Target, a DUF995 domain-containing protein from Ruegeria: MFLRVLLVNAAVVTVFTHGIAWADPKPRGAKAADPNRVVELYRGKTQIWKVCGGGLYYGTDGQASAWCRKHKHIVALGTWRVDRNARVCREITWHWPEGESIRSKSDGVVCIEHVVAPDGSIWRSWPDESEWWSMSGDRGLLKGDRFKAQKKRRARKMGLKL
Starting binder, a nanobody (a single antibody domain): QVQLVESGGGLVQAGGSLRLSCAASGYTLRYYVVGWFRQAPGKEREGVAAMFVNSGLTLYADSVKGRFTISRDKGKNTVYLQMDSLKPEDTATYYCAAIPGSRMDSDYYHWGQGTQVTVSS

Modelled complex:
């Protein structure tokens, strides 16, 4: 029952916590989020997509655009809105060159659910509500259009207006 | 609780093919980005393919484009990596990883345990 047993347990936990995260259940006592408050959380901000070196911009005019550094020659354009149930819904279409043509593929309508916990924090989930995450601490929703030039370059190359 | 399990690794001669599977349990992958990653000993982990599961949009690293194909089985909550024209340089531990679109501010955080692919000369 020496240091080796504790180190094995600690090593196992340490190894498995690398890249492993635990989704939380819906916060106890959560209530419907205010749609106007949710608009302000997203409007004029870029959701960082760390895994692809890019992000999704939620434009102040209801336009949305996305870009990934790791995925050459692709850009997404579309729209976003917040409905009366405080869902943030986007509909973006990815565009890329394929030979002399431009190919496109829609993501369809993708929505994110929002609730407010008793401590005032906002939490979000997919429509199936299977995993909930706190939005506390500005979790990758950064003010401004963080990849504006990169998106414009790729859109312009394809004759798309951004 | 989300779990990802890779399978299908093994030993194969150069020019051969393997098909890796990533089976998810505990939830559906519909709103996730799923990536395949690889890491050779002494090297940094690198992404080789990704899929936006909802749209089916696929993206590839230049080193595997045209040889590797990521796909999904909607009925079985499983993502595949078909690896054709394998080279010794493809030898690595292959991991699948997933991240929900609402948490892409982090790195991929649902990870499988990995499966070994060894390509002999």
């Amino acid at each position: 029952m020496f240091l080796r047993v504790l180190l094995v347990n600690a090593a196992v936990v340490t190894v498995f916590t690398h890249g492993i995260a635990w989704a939380d259940p819906k916060p106890r006592g959560a209530k419907a989020a205010d749609p106007n408050r949710v608009v302000e959380l997203y409007r004029g901000k870029t959701q960082i997509w760390k895994v692809c070196g890019g992000g999704l911009y939620y434009g102040t005019d209801g336009q949305a655009s996305a870009w990934c550094r790791k995925h050459k020659h692709i850009v997404a354009l579309g729209t976003w809105r917040v409905d009366r149930n405080a869902r943030v819904c986007r509909e973006i279409t990815w565009h890329w060159p394929e030979g002399e043509s431009i190919r496109s593929k829609s993501d369809g309508v993708v929505c994110i659910e929002h609730v407010v916990a008793p401590d005032g924090s906002i939490w979000r989930s997919w429509p199936d509500e299977s995993e909930w995450w706190s939005m506390s601490g500005d979790r990758g929703l950064l003010k401004g259009d963080r990849f504006k030039a990169q998106k414009k370059r790729r859109a312009r190359k394809m004759g798309l207006k951004l | 609780q989300v779990q990802l399990v890779e399978s299908g690794g093994g030993l194969v001669q150069a020019g051969g093919s393997l098909r890796l599977s990533c089976a998810a349990s505990g939830y559906t992958l519909r709103y996730y980005v799923v990536g395949w990653f690889r890491q050779a000993p002494g090297k940094e982990r690198e992404g080789v393919a990704a899929m936006f599961v909802n749209s089916g949009l696929t993206l590839y690293a230049d080193s595997v484009k045209g040889r590797f194909t990521i796909s999904r089985d909607k009925g079985k909550n499983t993502v595949y990596l078909q690896m054709d024209s394998l080279k010794p340089e493809d030898t690595a531990t292959y991991y699948c990883a997933a991240i929900p679109g609402s948490r892409m501010d982090s790195d991929y955080y649902h990870w499988g345990q990995g499966t070994q692919v060894t390509v002999s000369s």

These structures and outcomes all come from computation; nothing here was measured. Residues are numbered sequentially along each chain, not by an antibody scheme.

The target site is rich in tryptophan. Strands supply W49, W94 and W96, and loops supply W126 and W133. Around them sit charged residues: K50, R90, K105, R124 and R139 are positive, D107 and E131 negative. The nanobody meets this surface with its three binding loops, CDR1, CDR2 and CDR3. In the starting model, CDR1 lies near the target's W126, P127 and E131, CDR2 reaches W49, W94 and D107, and CDR3 runs past K50, R124 and W133. Each candidate below changes one binder residue in the incumbent, the best design so far.

For binding to the target, is the S102A variant predicted to be an upgrade or a downgrade? S102 is in the binder's CDR3. Its backbone hydrogen-bonds to the target's R124, and the residue also packs against R124.

Result: A downgrade, by prediction, and the incumbent stays. The model gives no reliable placement for A102, so there are no new contacts to compare. Alanine lacks serine's hydroxyl, which may matter here, though the backbone bond alone would not require it.

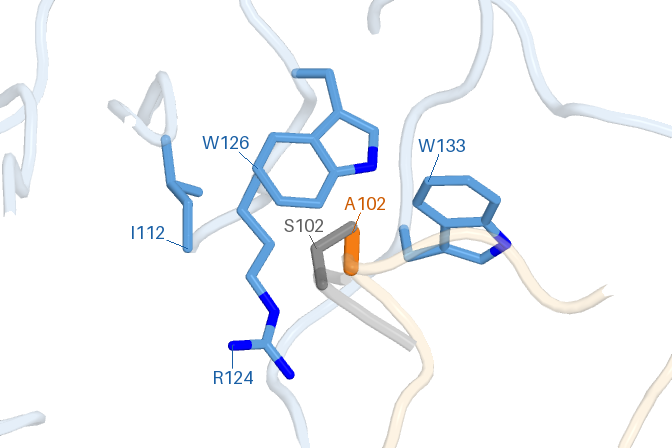
S102A in close-up, with the old side chain gray, the new one orange and the target's I112, R124, W126 and W133 blue. These views use one predicted model apiece and draw its polar contacts as dashes; the text counts only contacts that most of the models share.

Is the Y31V variant a predicted improvement over the incumbent for binding the target? Y31, in CDR1, packs against the target's V110, W126 and P127.

Result: Yes, a predicted improvement, and Y31V is carried forward. V31 makes only slight contact with W126, but the pose shifts. The neighboring binder residue Y32 now packs on W49 and D107 and hydrogen-bonds to D107, giving up its bond to E131. The smaller side chain probably leaves room for this rearrangement.

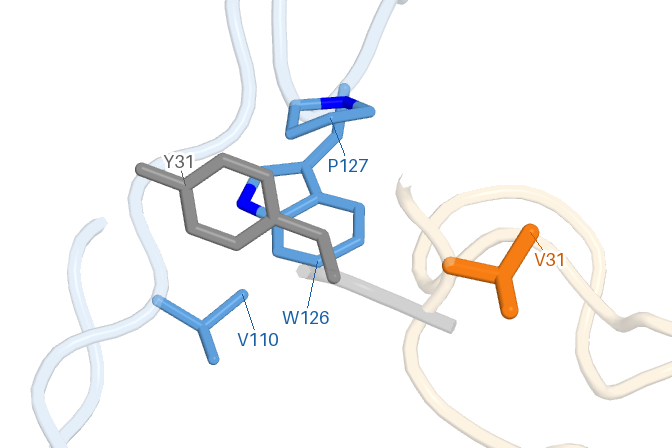
Y31V in close-up, beside the target's V110, W126 and P127.

Does the R103K variant retain, exceed or fall short of the incumbent's predicted binding? R103, in CDR3, packs on the target's W133 and also sits close to R124, a like charge.

Result: It is predicted to fall short, so R103 stays. K103 still packs on W133 and still carries a positive charge. The listed contacts don't explain the drop.

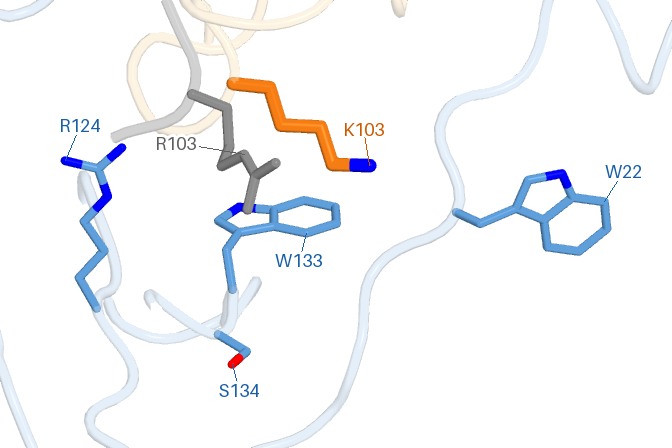
R103K in close-up, with the target's W22, R124, W133 and S134.

What is the expected binding outcome of G101L? G101, in CDR3, has no side chain to offer and only brushes the target's Q47, R90, I112 and W126.

Result: Probably diminished binding, and the substitution is dropped. L101 does pack on W126, but the pose shifts and Y32 loses its contacts with D107 and V110. Binder Y108 gains packing on V51. Leucine's bulk probably disturbs a tight spot, at a cost its own new contact doesn't repay.

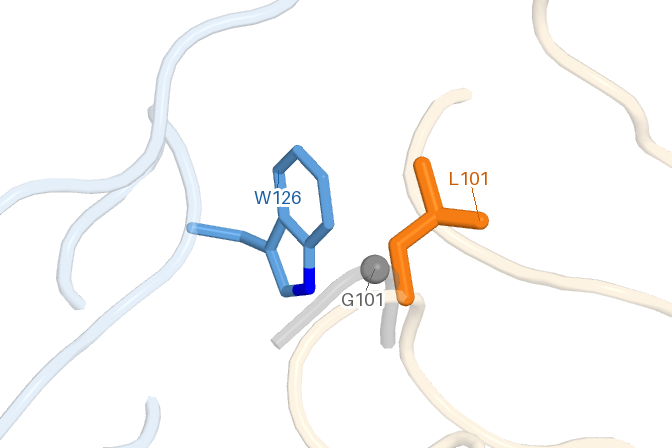
G101L in close-up, with the target's W126.

Does the R103S variant gain or lose predicted affinity relative to the incumbent? This candidate returns to R103, with its packing on the target's W133 and its like charge near R124.

Result: Neither gain nor loss is predicted, and the incumbent keeps R103. S103 gives up the W133 packing, while its backbone hydrogen-bonds to R124 and binder S102 gains packing on S125. Removing a positive charge near R124 may offset the lost packing, though that leaves lysine's poorer showing unexplained.

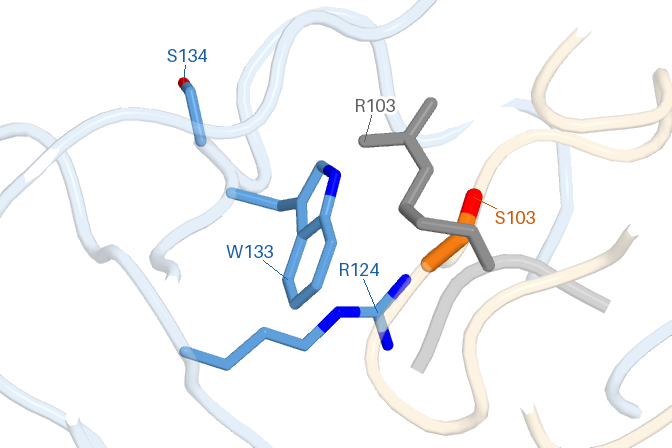
R103S in close-up, with the target's R124, W133 and S134.

Should F52L be expected to boost binding? F52, in CDR2, packs its aromatic ring against two of the target's tryptophans, W49 and W94.

Result: No, a large decline is predicted, and F52 stays. The model finds no dependable position for L52. Leucine is greasy but not aromatic, and losing the ring probably weakens the hold on a tryptophan-rich surface.

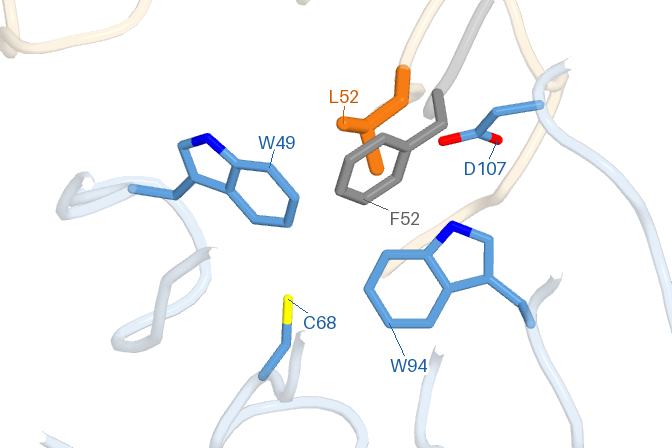
F52L in close-up, with the target's W49, C68, W94 and D107.

For binding to the target, is I99S predicted to be an upgrade or a downgrade? I99, in CDR3, packs on the target's V51, one nonpolar side chain against another.

Result: A predicted downgrade, so I99 is kept. S99 hardly reaches V51, and the pose shifts. Binder residues Y32, F52 and S55 lose packing on V110, W94 and D107 respectively. New contacts appear too, including a bond from R30's backbone to W126, but they evidently don't compensate in the model. A small polar side chain is probably a poor partner for V51.

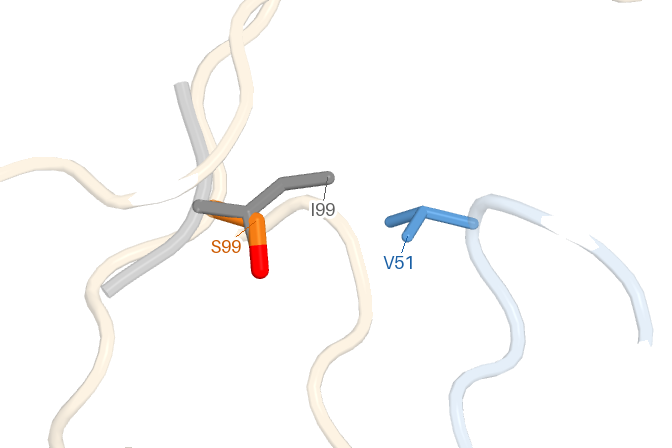
I99S in close-up, with the target's V51.

Is the L57I variant a predicted improvement over the incumbent? L57, in CDR2, packs on the target's I74 and W94.

Result: Yes, a predicted improvement, and L57I joins Y31V in the incumbent. I57 keeps both contacts and adds packing on W96. The two side chains are equally large and nonpolar but branch differently, and isoleucine's shape probably suits this patch better.

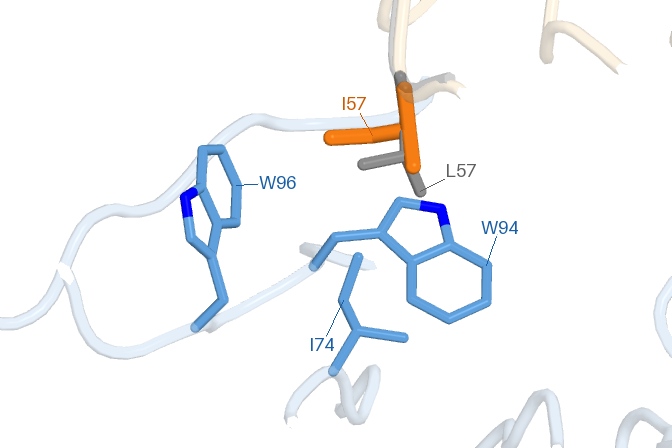
L57I in close-up, with the target's I74, W94 and W96.

Does the F52W variant retain, exceed or fall short of the incumbent's predicted binding? In the current incumbent, F52 packs on the target's W49, C68 and W94.

Result: It is predicted to fall short, and F52 stays. W52 packs on V51, C52 and C68 instead, losing both tryptophans as the pose shifts. Binder M104 also leaves W49, though Y32 gains a hydrogen bond to R90. Tryptophan is aromatic too, so its greater size is the likely problem.

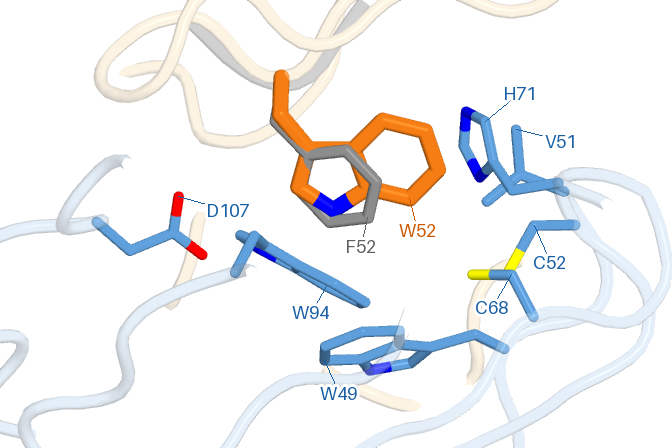
F52W in close-up, with the target's W49, V51, C52, C68, H71, W94 and D107.

What is the expected binding outcome of L59W? L59, in CDR2, packs on the target's C52, C68 and K70.

Result: Probably improved binding, and L59W is carried forward. W59 packs on C52, K70 and H71, while binder F52 and I57 also gain contact with H71. Y32 picks up a hydrogen bond to R90 but loses its packing on V110, and S55 loses its bond to D107. The broad aromatic side chain probably helps by covering more of the area around H71.

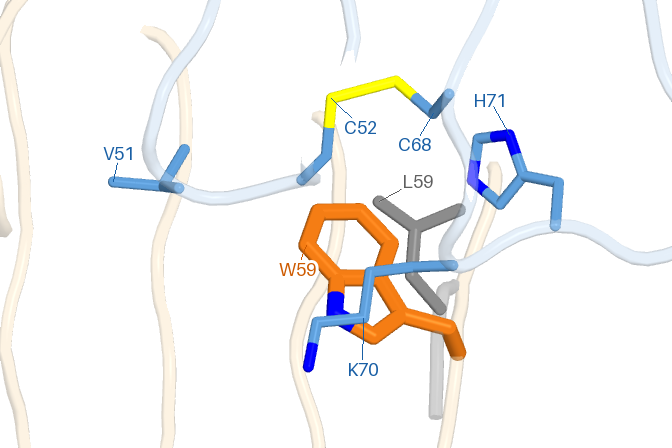
L59W in close-up, with the target's V51, C52, C68, K70 and H71.

Does the V31N variant gain or lose predicted affinity relative to the incumbent? V31, the CDR1 residue brought in by Y31V, touches the target's W126 only lightly.

Result: It is predicted to lose affinity, and V31 stays. N31 packs more fully on W126, and Y32 bonds to E131, but Y32 loses its packing on W49 and its bond to R90, and R30 leaves P127. Asparagine's polar side chain is probably less at ease beside W126 than valine.

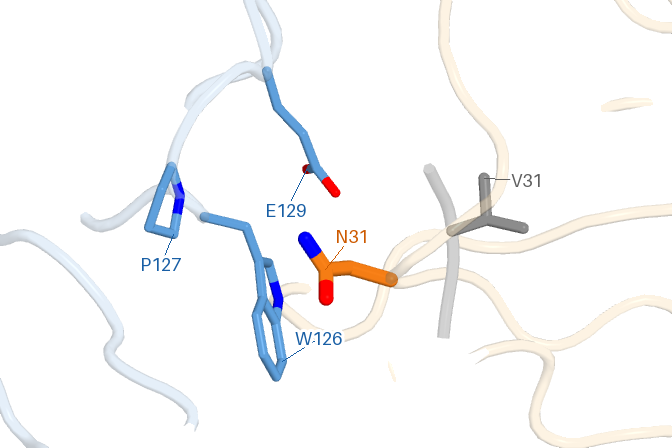
V31N in close-up, with the target's W126, P127 and E129.

Should R30K be expected to boost binding? R30, in CDR1, packs on the target's P127.

Result: No, no real change is predicted, and the incumbent keeps R30. K30 holds the same contact and the same positive charge, which probably explains the even outcome. Binder S102 does lose two side-chain hydrogen bonds, to W126's backbone and to W133, without a visible penalty.

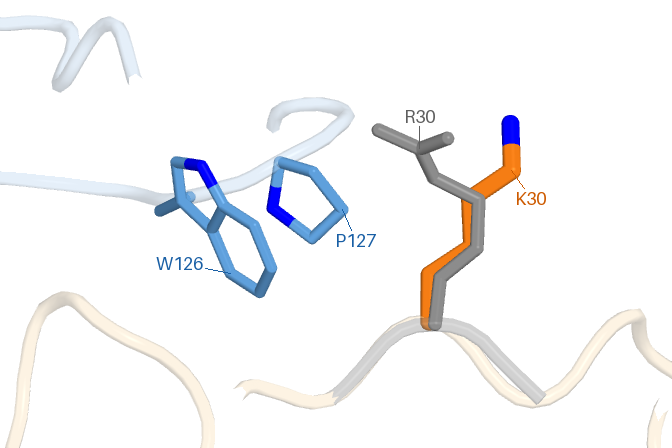
R30K in close-up, with the target's W126 and P127.

For binding to the target, is R30Y predicted to be an upgrade or a downgrade? The same R30, packed on the target's P127, is now replaced by an uncharged aromatic residue.

Result: A predicted downgrade, so R30 stays. Y30 packs on W126 instead of P127. S55 regains contact with D107, but F52 and I57 both lose H71, and S102 loses S125. Loss of the positive charge may contribute, since lysine held level here.

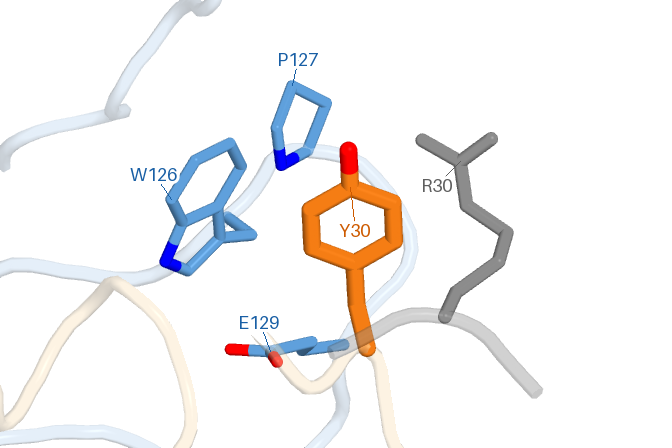
R30Y in close-up, with the target's W126, P127 and E129.

Is the F52E variant a predicted improvement over the incumbent? F52 now packs on the target's W49, C68, H71 and W94.

Result: No, it is a large step backward by prediction, and F52 stays. The model adopts a different pose, in which E52 packs on W49 and V51 and its side chain hydrogen-bonds to the backbone of K50 and V51. Those bonds probably can't repay the loss of an aromatic ring from a largely nonpolar patch.

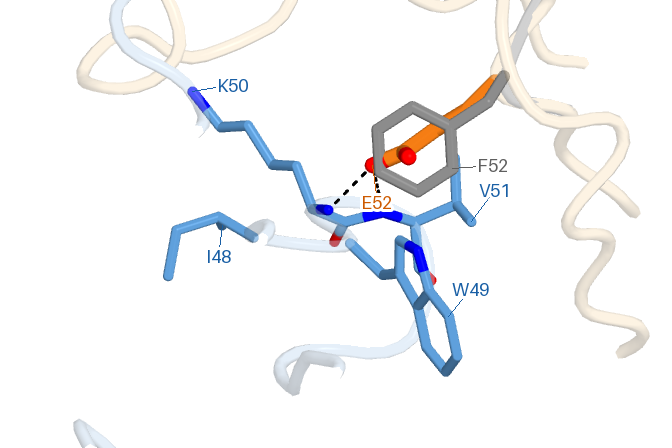
F52E in close-up, the old binder laid onto the new pose, with the target's I48, W49, K50 and V51.

Does the S55Y variant retain, exceed or fall short of the incumbent's predicted binding? S55, in CDR2, lightly touches the target's W94, K105, S106 and D107.

Result: It is predicted to fall far short, and S55 stays. Y55 gets no trustworthy placement, so its contacts can't be read. Tyrosine is much larger than serine, and crowding is the likely reason.

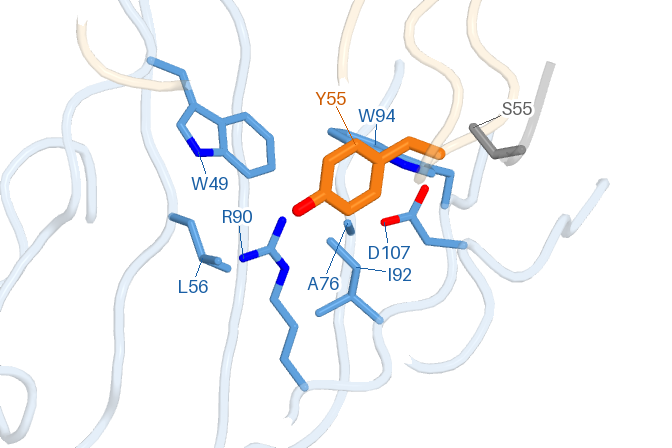
S55Y in close-up, the variant laid onto the earlier design's pose, with the target's W49, L56, A76, R90, I92, W94 and D107.

What is the expected binding outcome of S55H? The residue replaced is again S55, with its light touches on the target's W94, K105, S106 and D107.

Result: Probably much diminished binding, and the incumbent is unchanged. H55 packs on W94 and K105 and hydrogen-bonds to W94. Yet N54 loses its side-chain bond to D107's backbone, Y32 leaves W49, and R30 leaves P127. As with tyrosine, the added bulk probably costs more than it brings.

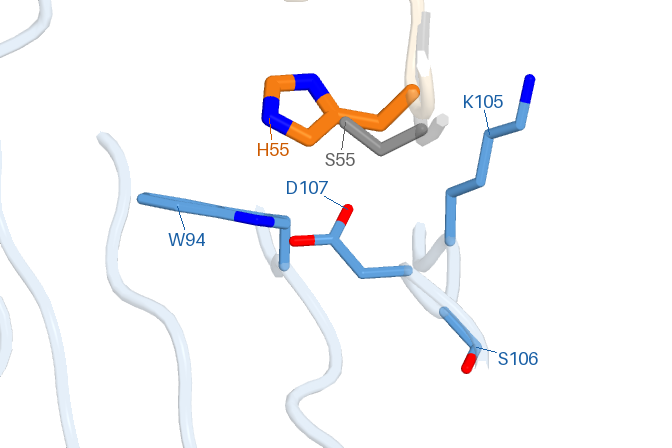
S55H in close-up, with the target's W94, K105, S106 and D107.

Does the V33F variant gain or lose predicted affinity relative to the incumbent? V33, in CDR1, packs on the target's V51.

Result: It is predicted to lose a great deal of affinity, and V33 stays. F33 still packs on V51, but the pose shifts: Y32 loses its bond to R90, F52 loses H71, and M104 loses its backbone-to-backbone bond with K50. The larger ring probably forces its neighbors to move.

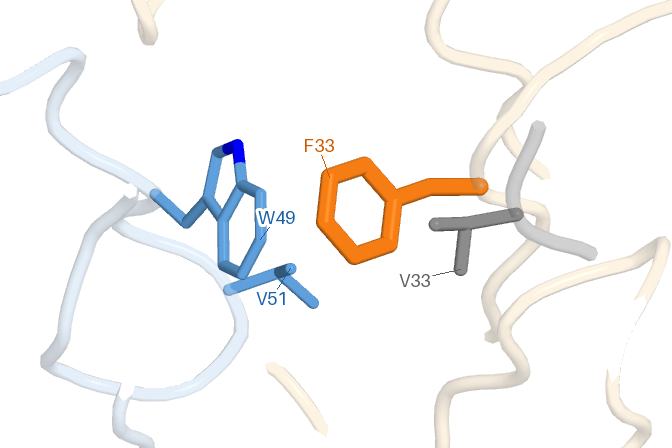
V33F in close-up, with the target's W49 and V51.

Should V33Y be expected to boost binding? V33 is the same CDR1 residue, packed on the target's V51.

Result: No, no real change is predicted, and V33 is retained. Y33 packs on V51, C52 and H71 and hydrogen-bonds to H71. Meanwhile R30, F52 and W59 lose packing on P127, C68 and C52. Tyrosine is as bulky as phenylalanine, but its polar hydroxyl may earn back the cost through H71.

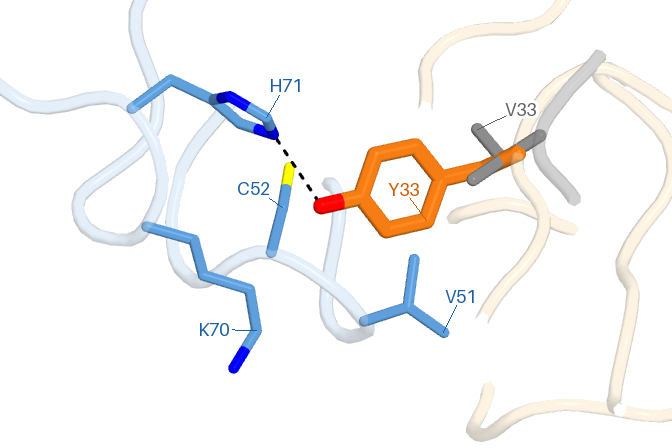
V33Y in close-up, with the target's V51, C52, K70 and H71.

The overall best is the incumbent carrying Y31V + L57I + L59W, predicted to bind far better than the starting design: QVQLVESGGGLVQAGGSLRLSCAASGYTLRVYVVGWFRQAPGKEREGVAAMFVNSGITWYADSVKGRFTISRDKGKNTVYLQMDSLKPEDTATYYCAAIPGSRMDSDYYHWGQGTQVTVSS

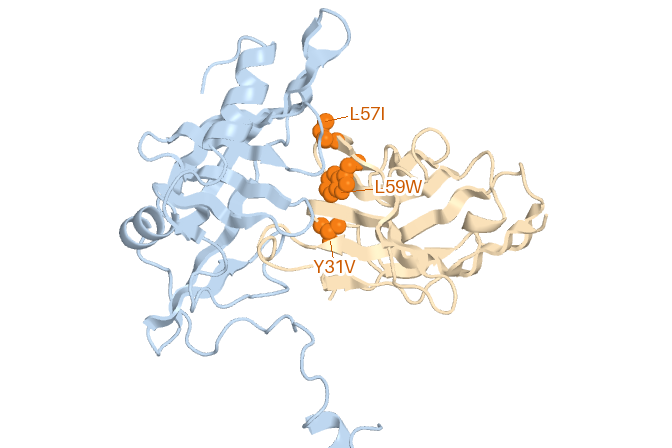
The whole final complex, target pale blue and binder pale orange, with the side chains that differ from the start shown as orange spheres.

What does this target want from a binder? The predictions favor a nonpolar, well-fitted CDR2 against its tryptophans and H71. Position 52 wants phenylalanine: leucine, tryptophan and glutamate all fare worse. Position 57 favors isoleucine over leucine, and position 59 favors tryptophan over leucine. Position 55 should stay small, since tyrosine and histidine are both heavily penalized.

In CDR1, valine at 31 is favored over both tyrosine and asparagine, even though it touches the target least. Position 30 accepts arginine or lysine but not tyrosine. Position 33 suits valine, tolerates tyrosine and rejects phenylalanine.

In CDR3, the predictions favor keeping I99 against V51, glycine at 101 and serine at 102, each on the evidence of a single substitution. Position 103 is less clear: serine matches arginine, while lysine falls behind for no visible reason. The final model also shows binder D105 in salt bridges with the target's R124 and R139, and binder D107 in one with K50. Negative charge makes sense there, but neither residue was varied.

The main things to avoid are bulk at 55 and 101, polar replacements at 31, 52 and 99, and judging a substitution by its own new contacts alone. Several candidates gained contact at the changed residue and still lost ground as their neighbors let go.